Mutations in a minibinder designed against a Rhodoblastus DUF2147 protein

The target is a DUF2147 domain-containing protein from Rhodoblastus sp., and the sequence used may represent a single domain of it.

Target sequence: MFRRLVPAAIILALWTTAAPAAEFFEGAWARTPKECRNREGPGSGTLINLGGRENGRPAPLFDQYERHCRLQKVEPSGKAVKLSLLCFEFWDDYRRSRNGRRESATLAPLGRSRLRMDGKTYIRCRN

The site combines a helical stretch (W91, D92, D93, R95 and R96), the strand residue H68, and the loop residues E40, G41, P42, Y65, E66, E89, F90 and R98. It thus offers three aromatic side chains among many acidic ones, along with a group of arginines. The binder has 65 residues and faces this surface with two helices.

Starting binder sequence: QSPPFFSEEDEALLQRAEMMKEELRWYFRNYGDSLSEEDRRALKFIYHVLKAEVEELRREERAAQ

Backbone model:
């Protein structure tokens, strides 16, 4: 007398703690530790926020003094990346998508806490 | 003909122009959305005039060092 009871509990636990896909260039960056504290003035740092949102929709942001950009494309090239950006001098132009300029930035990792961006070395700022 | 120089009056002018430029930028960022399109254009024009003056004074400062 044999019974084939194979009610394999279908464990569809697809939900793990999914780590967000972190790019090496995401975060706050500056030329010096002093500039990490300068959020808005001349000589302020660079913020790359891939989790940025606008009206509940994804809106990845590349942000510098007088240069507020929508990140439009990431193109790998070896260990480096080329970012395609649509940049605006003023936040109201950014929000209205007016007077934007197509720009690019080339970023290469220099370890975990540094990167090269367009020929200049940056350090990662602590949050 | 004369060598470049950057007087104390020039330094004061640079500091005042930078402060005015940043105050206008701050005003525009905080209140710009409540302005008419015409007023935005006017304020952006004034901002660019100040920015050009600051950049010129900075160039003169560097040339004098």
């Amino acid at each position: 007398m044999f019974r084939r009871l194979v009610p394999a509990a279908i464990i569809l636990a697809l939900w793990t703690t999914a780590a967000p896909a972190a790019e090496f260039f995401e975060g706050a960056w500056a030329r010096t530790p002093k500039e990490c504290r300068n959020r808005e003035g001349p000589g302020s740092g660079t913020l790359i926020n891939l989790g940025g949102r606008e009206n509940g929709r994804p809106a990845p942001l590349f942000d510098q003094y007088e240069r507020h950009c929508r990140l439009q494309k990431v193109e790998p090239s070896g260990k480096a990346v080329k970012l395609s950006l649509l940049c605006f001098e003023f936040w109201d132009d950014y929000r209205r998508s007016r007077n934007g300029r197509r720009e690019s930035a080339t970023l290469a990792p220099l370890g975990r806490s540094r990167l090269r961006m367009d020929g200049k070395t940056y350090i990662r700022c602590r949050n | 003909q004369s060598p470049p120089f950057f007087s104390e009056e020039d330094e004061a002018l640079l500091q005042r122009a930078e402060m005015m430029k940043e105050e206008l930028r701050w005003y525009f960022r905080n209140y710009g959305d409540s302005l008419s399109e015409e007023d935005r254009r006017a304020l952006k024009f004034i901002y660019h005039v100040l920015k050009a003056e600051v950049e010129e004074l900075r160039r003169e400062e560097r040339a004098a060092q």

All structures and binding changes described here are computed predictions, not laboratory measurements. Every mutation is in the binder, and each variant is built on and compared with the baseline, the best design up to that point.

R40E+K44F sharply decreases predicted affinity. In the baseline, both positions lie on the binder's second helix: R40 rests against target R96 despite their like charges, while K44 packs on target F90 and forms salt bridges with D92 and D93. The variant cannot be placed reliably on the target. Phenylalanine cannot pair with the two aspartates, which may outweigh any relief of repulsion at position 40, but the two effects are not separated.

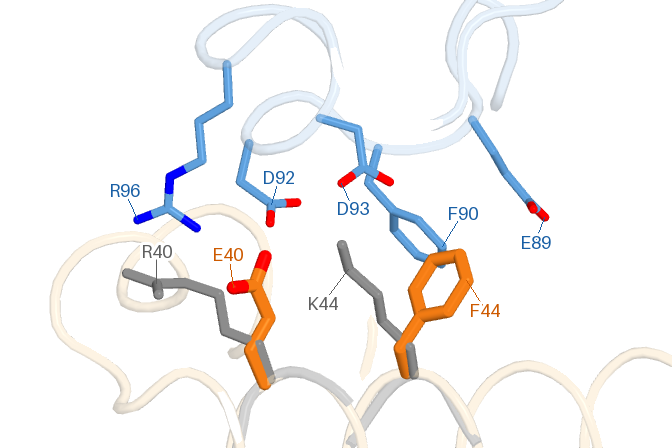
R40E+K44F laid onto the baseline pose near target E89, F90, D92, D93 and R96, with old side chains in gray, new ones in orange and target residues in blue. The close-ups each come from a single predicted structure, whose polar contacts are dashed; the text follows the consensus of the predictions, so the two can differ.

With F28H, predicted affinity falls steeply. F28, on the binder's first helix, lies against the ring of target F90, and the histidine variant has no dependable binding geometry. Histidine is also aromatic but is smaller and more polar, so the result suggests that this contact needs a larger, more hydrophobic ring.

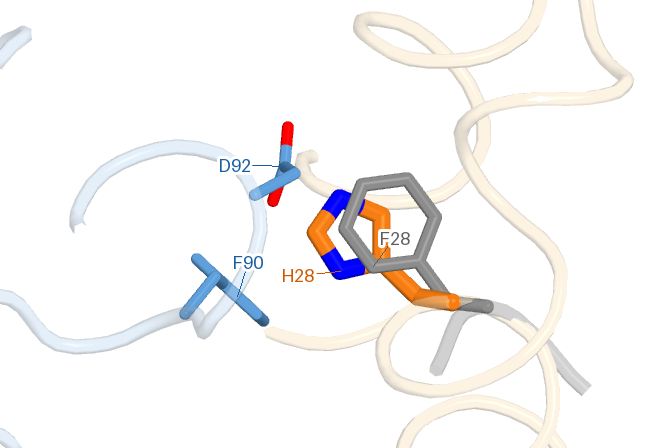
F28H laid onto the baseline pose, with target F90 and D92.

F28D+K51Q also brings a large decrease in predicted affinity, leaving the binder's position uncertain. Aspartate replaces the ring that covers target F90 with a negative charge near target D92. On the second helix, neutral glutamine cannot reproduce the salt bridges from K51 to target E66 and E89. Either change could be costly, and their shares are unknown.

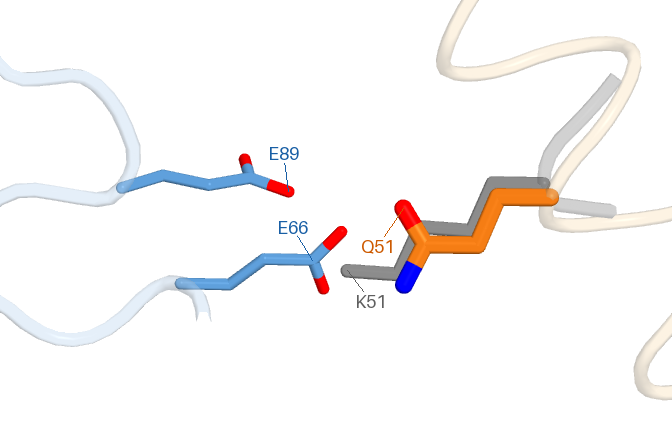
K51Q laid onto the baseline pose, with target E66 and E89.

F28S lowers predicted affinity substantially, and no well-defined complex emerges. Serine is small and polar and offers almost no surface to target F90. Because it is uncharged, the loss suggests that removing the phenyl ring is damaging even without added electrostatic repulsion.

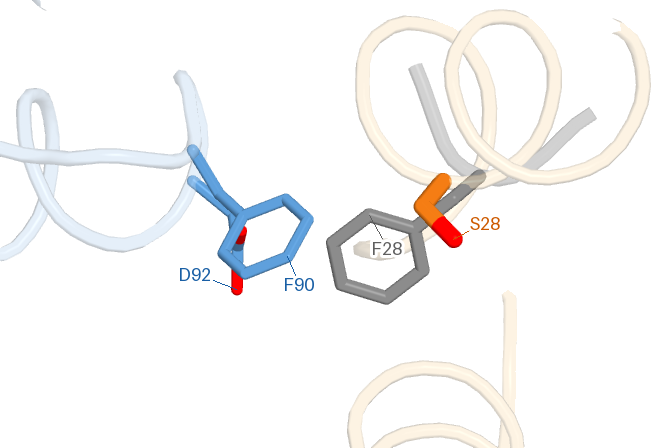
F28S laid onto the baseline pose, with target F90 and D92.

For K21S+R25K, the predicted decrease in affinity is again large. Both residues sit on the first helix. K21 hydrogen-bonds to target Y65 and forms a salt bridge with E66, while R25 packs on Y65 and hydrogen-bonds to the backbone of target E40. The variant does not settle into a credible pose. Serine lacks the reach and charge of lysine, and lysine lacks the flat guanidinium group of arginine, so both sets of contacts may suffer.

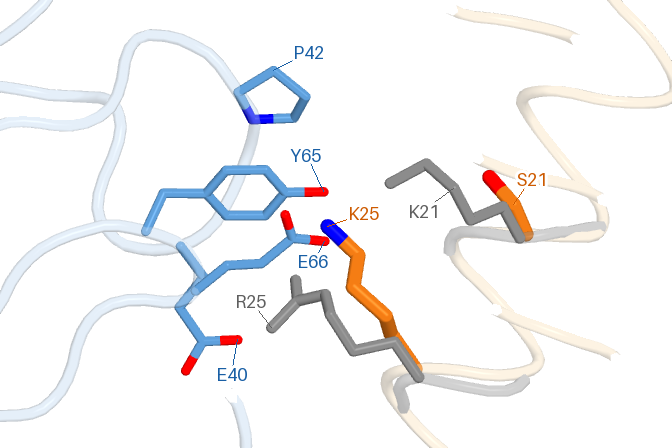
K21S+R25K laid onto the baseline pose, with target E40, P42, Y65 and E66.

R29K+E37V increases predicted affinity and becomes the baseline. On the first helix, R29 packs on target W91 and forms a salt bridge with target E40. K29 keeps the packing, loses the salt bridge and gains a backbone hydrogen bond with target R95. On the second helix, E37 pairs with target R96 and R98, whereas V37 makes no stable contact. These salt bridges are evidently dispensable here, perhaps because exposed charges are already well solvated by water. Neither mutation can be credited individually.

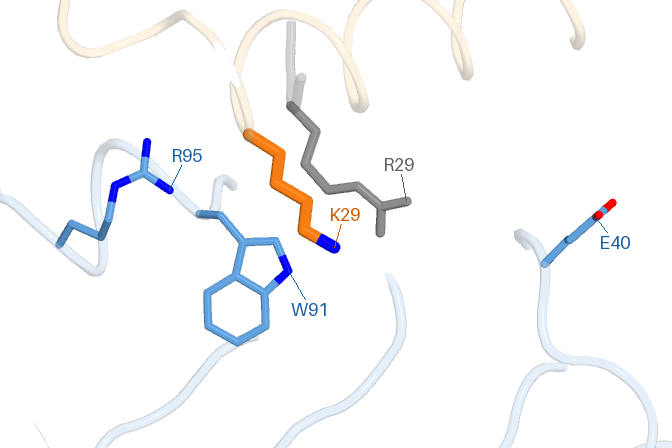
R29K with target E40, W91 and R95.

E22S+F28Q causes a steep drop in predicted affinity, with no trustworthy placement of the binder. In the baseline, E22 on the first helix packs on target Y65 and hydrogen-bonds to it, contacts that serine may be too short to keep. Glutamine puts a flexible polar chain where F28 meets target F90. The result agrees with the earlier replacements of F28, although the change at position 22 may contribute.

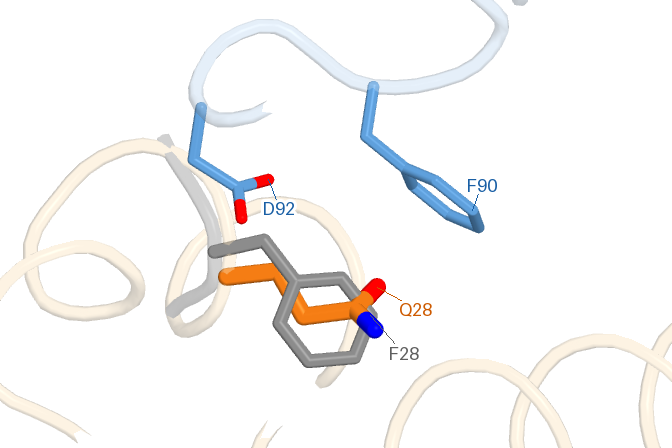
F28Q laid onto the baseline pose, with target F90 and D92.

K21R+K44R strongly decreases predicted affinity. K21 engages target Y65 and E66, and K44 engages target F90, D92 and D93, but with arginine at both positions the binding mode becomes uncertain. Since charge is preserved, the likely problem is the greater bulk or different hydrogen-bonding geometry of arginine at one or both sites.

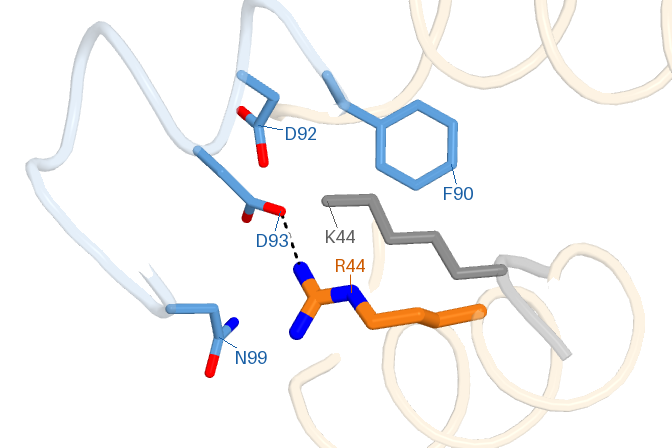
K44R with target F90, D92, D93 and N99.

With A17L, predicted affinity increases, and the mutation joins R29K+E37V in the baseline. Position 17 is on the first helix, and neither alanine nor leucine touches the target consistently. The one new contact is elsewhere, where binder D33 now packs on target R96. Leucine might improve packing within the binder and thereby adjust its fit, but the contacts do not establish a cause.

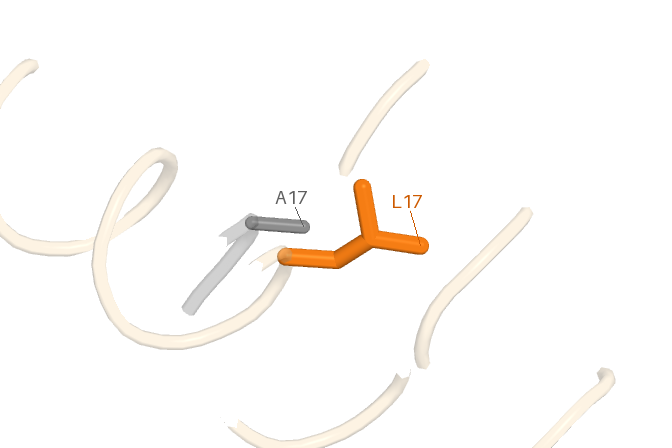
A17L, with no target residue close enough to be drawn.

F28H, introduced into this baseline, produces a large decrease in predicted affinity. This time the complex is defined well enough to examine. H28 still packs on target F90, and it also packs on and hydrogen-bonds to D92. However, binder K29 loses both its packing on target W91 and its backbone hydrogen bond with R95, and binder D33 no longer rests on target R96. The new polar contact apparently does not compensate for the loss of phenylalanine and the loosening of its neighbors.

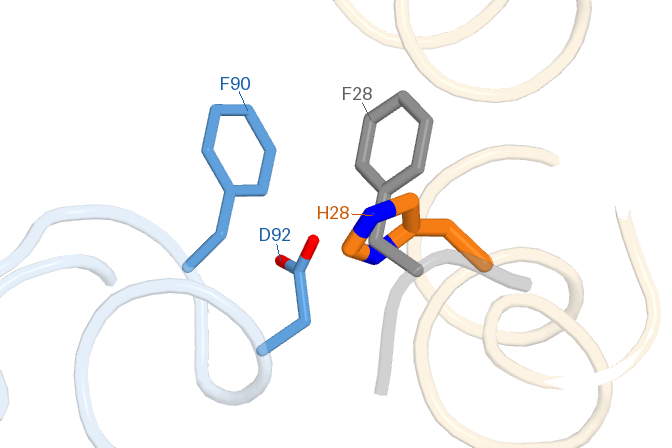
F28H with target F90 and D92.

Predicted affinity decreases with E22H. Baseline E22 packs on target P42 and Y65 and hydrogen-bonds to Y65, whereas H22 holds no lasting contact. Binder R25 gives up the target E40 backbone and instead packs on E66 and hydrogen-bonds to H68 and the E89 backbone. Binder E18 loses its packing on target P42, and K29 loses its backbone bond with target R95. The length and carboxylate of glutamate seem to suit the P42 and Y65 surface better than an imidazole ring does.

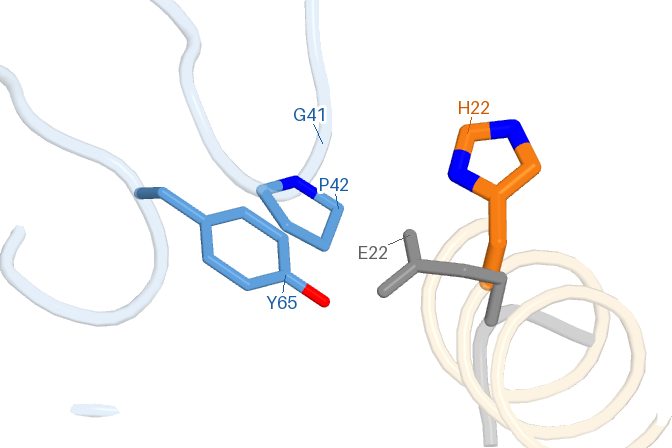
E22H with target G41, P42 and Y65.

R25K on its own decreases predicted affinity greatly. Baseline R25 lies on target Y65 and hydrogen-bonds to the target E40 backbone, and the lysine variant has no reliable pose. Positive charge is therefore not sufficient at this position. The planar guanidinium group, which can lie against a ring while donating several hydrogen bonds, is probably what matters. This mutation could by itself account for the earlier result with K21S+R25K.

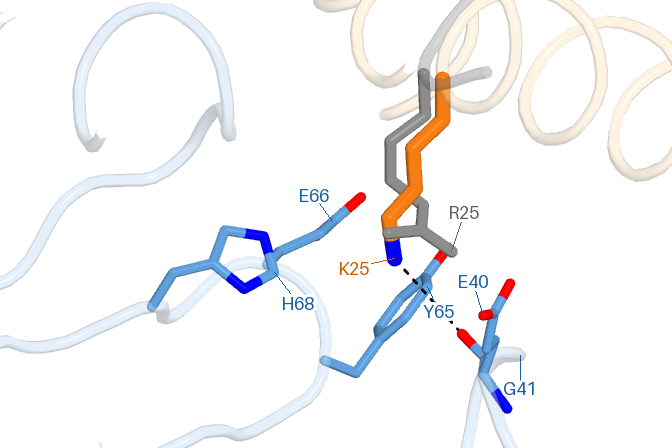
R25K with target E40, G41, Y65, E66 and H68.

G32A leads to a decrease in predicted affinity. G32, on the first helix, only grazes target D92. The alanine methyl group packs against that residue, and binder R40 gains a salt bridge to it. At the same time, binder E18 loses its packing on target P42, D33 loses its packing on target R96, and K29 loses its backbone bond with target R95. Even a methyl group may be enough to shift the helix, suggesting that glycine permits a closer fit.

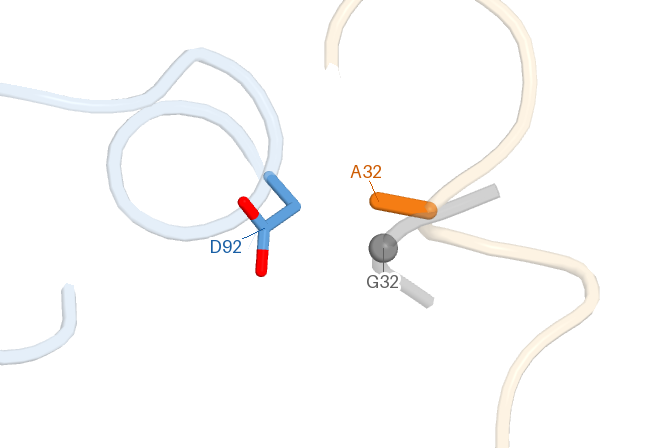
G32A with target D92.

E23G raises predicted affinity and is carried forward with R29K+E37V+A17L. Neither residue at this first-helix position makes a persistent target contact. Nearby, binder R25 exchanges its bond to the target E40 backbone for packing on E66 and hydrogen bonds to H68 and the E89 backbone. The same rearrangement accompanies the decrease with E22H, so it does not guarantee a gain, although here the E22 contacts survive. Added flexibility or the removal of a negative charge near an acidic site might help, but neither is demonstrated.

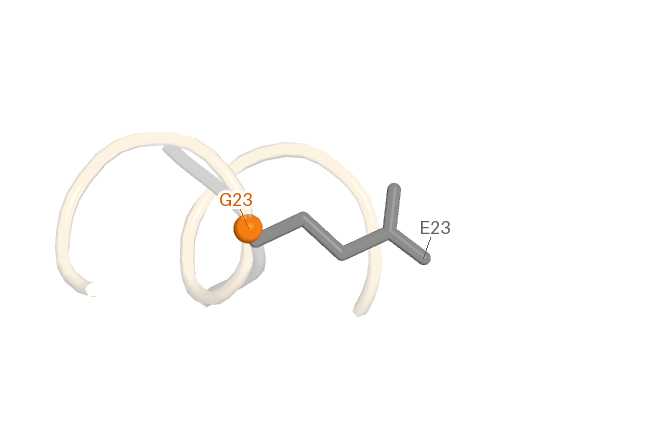
E23G, with no target residue close enough to be drawn.

In the baseline containing G23, F28H lowers predicted affinity by a wide margin. H28 packs on target F90 and D92, now without a hydrogen bond. Binder Y47 gains packing on target E66, but K29 loses its backbone bond with target R95, and binder R40 leaves its like-charge contact with target R98. The same outcome in three backgrounds suggests that merely touching F90 is insufficient and that the hydrophobic phenyl ring provides the better fit.

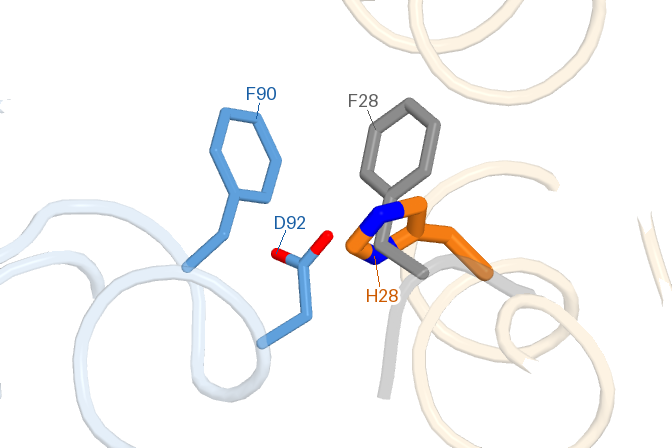
F28H with target F90 and D92.

Q1M decreases predicted affinity. The position is in the loop at the binder's N terminus, where neither glutamine nor methionine forms a stable contact with the target. No other contact changes, so the interface offers no explanation.

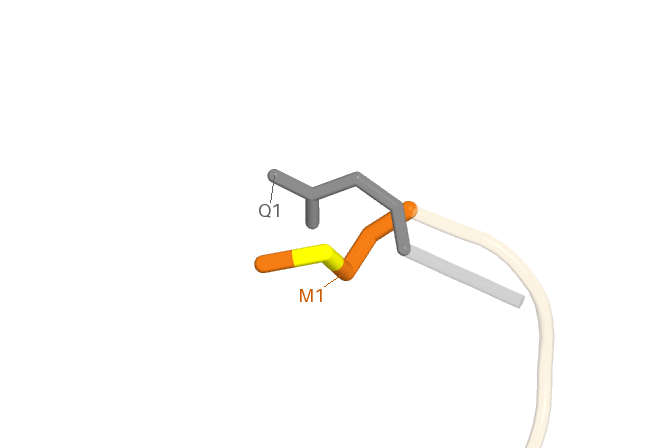
Q1M, with no target residue close enough to be drawn.

E22D+Y47S gives a large decrease in predicted affinity and leaves the binder without a convincing pose. Aspartate keeps the charge of E22 but is one methylene shorter, which may compromise the contacts with target P42 and Y65. On the second helix, Y47 packs on target F90 and hydrogen-bonds to E66, a dual role that serine is too small to fill. The loss cannot be assigned to either mutation alone.

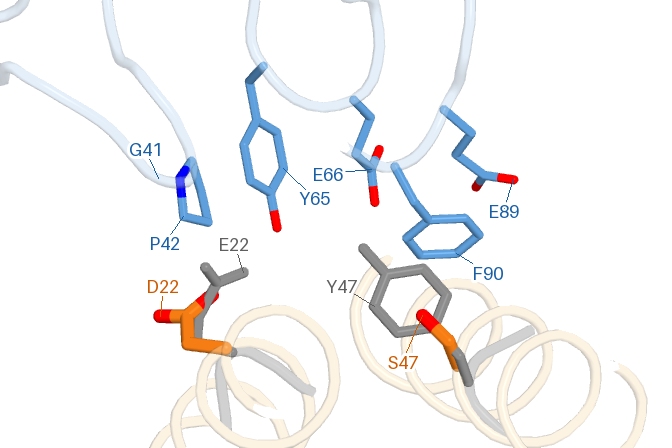
E22D+Y47S laid onto the baseline pose, with target G41, P42, Y65, E66, E89 and F90.

The best design overall is A17L+E23G+R29K+E37V. Its predicted affinity is far higher than that of the starting binder, and its interface is modelled with confidence.

Final binder sequence: QSPPFFSEEDEALLQRLEMMKEGLRWYFKNYGDSLSVEDRRALKFIYHVLKAEVEELRREERAAQ

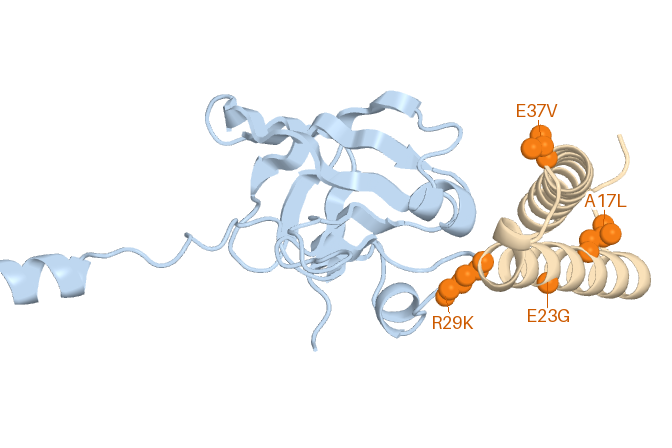
The whole final complex, with the target in pale blue, the binder in pale orange and the side chains that differ from the start as orange spheres.

The predictions favor a binder that surrounds target F90, here with F28, Y47, H48 and the aliphatic chain of K44. Phenylalanine at position 28 has the strongest support, since every replacement tried, all of them more polar, accompanies a large predicted loss. Around target Y65, the preferred residues are glutamate at binder position 22, which also packs on target P42, and arginine at position 25, which also reaches target E66, H68 and the E89 backbone.

The target's acidic groups are met by binder lysines: K21 pairs with E66, K44 with D92 and D93, and K51 with E66 and E89. Binder Y47 and H48 add hydrogen bonds to target E66 and E89, respectively. The evidence for retaining these lysines and Y47 comes only from double mutants, and H48 is untested. Along the target's helical stretch, binder K29 packs on W91 and D33 pairs with R95 and R96, while glycine at position 32 appears to leave room for D92.

The changes to avoid, on these predictions, are a smaller or polar residue at position 28, histidine at 22, lysine at 25, added bulk at 32, and arginine at 21 and 44 together. Preserving charge or adding a contact does not ensure higher predicted affinity. The gains all leave the binder residues around target F90 and Y65 unmutated, and three of the four retained mutations place residues that make no stable contact with the target.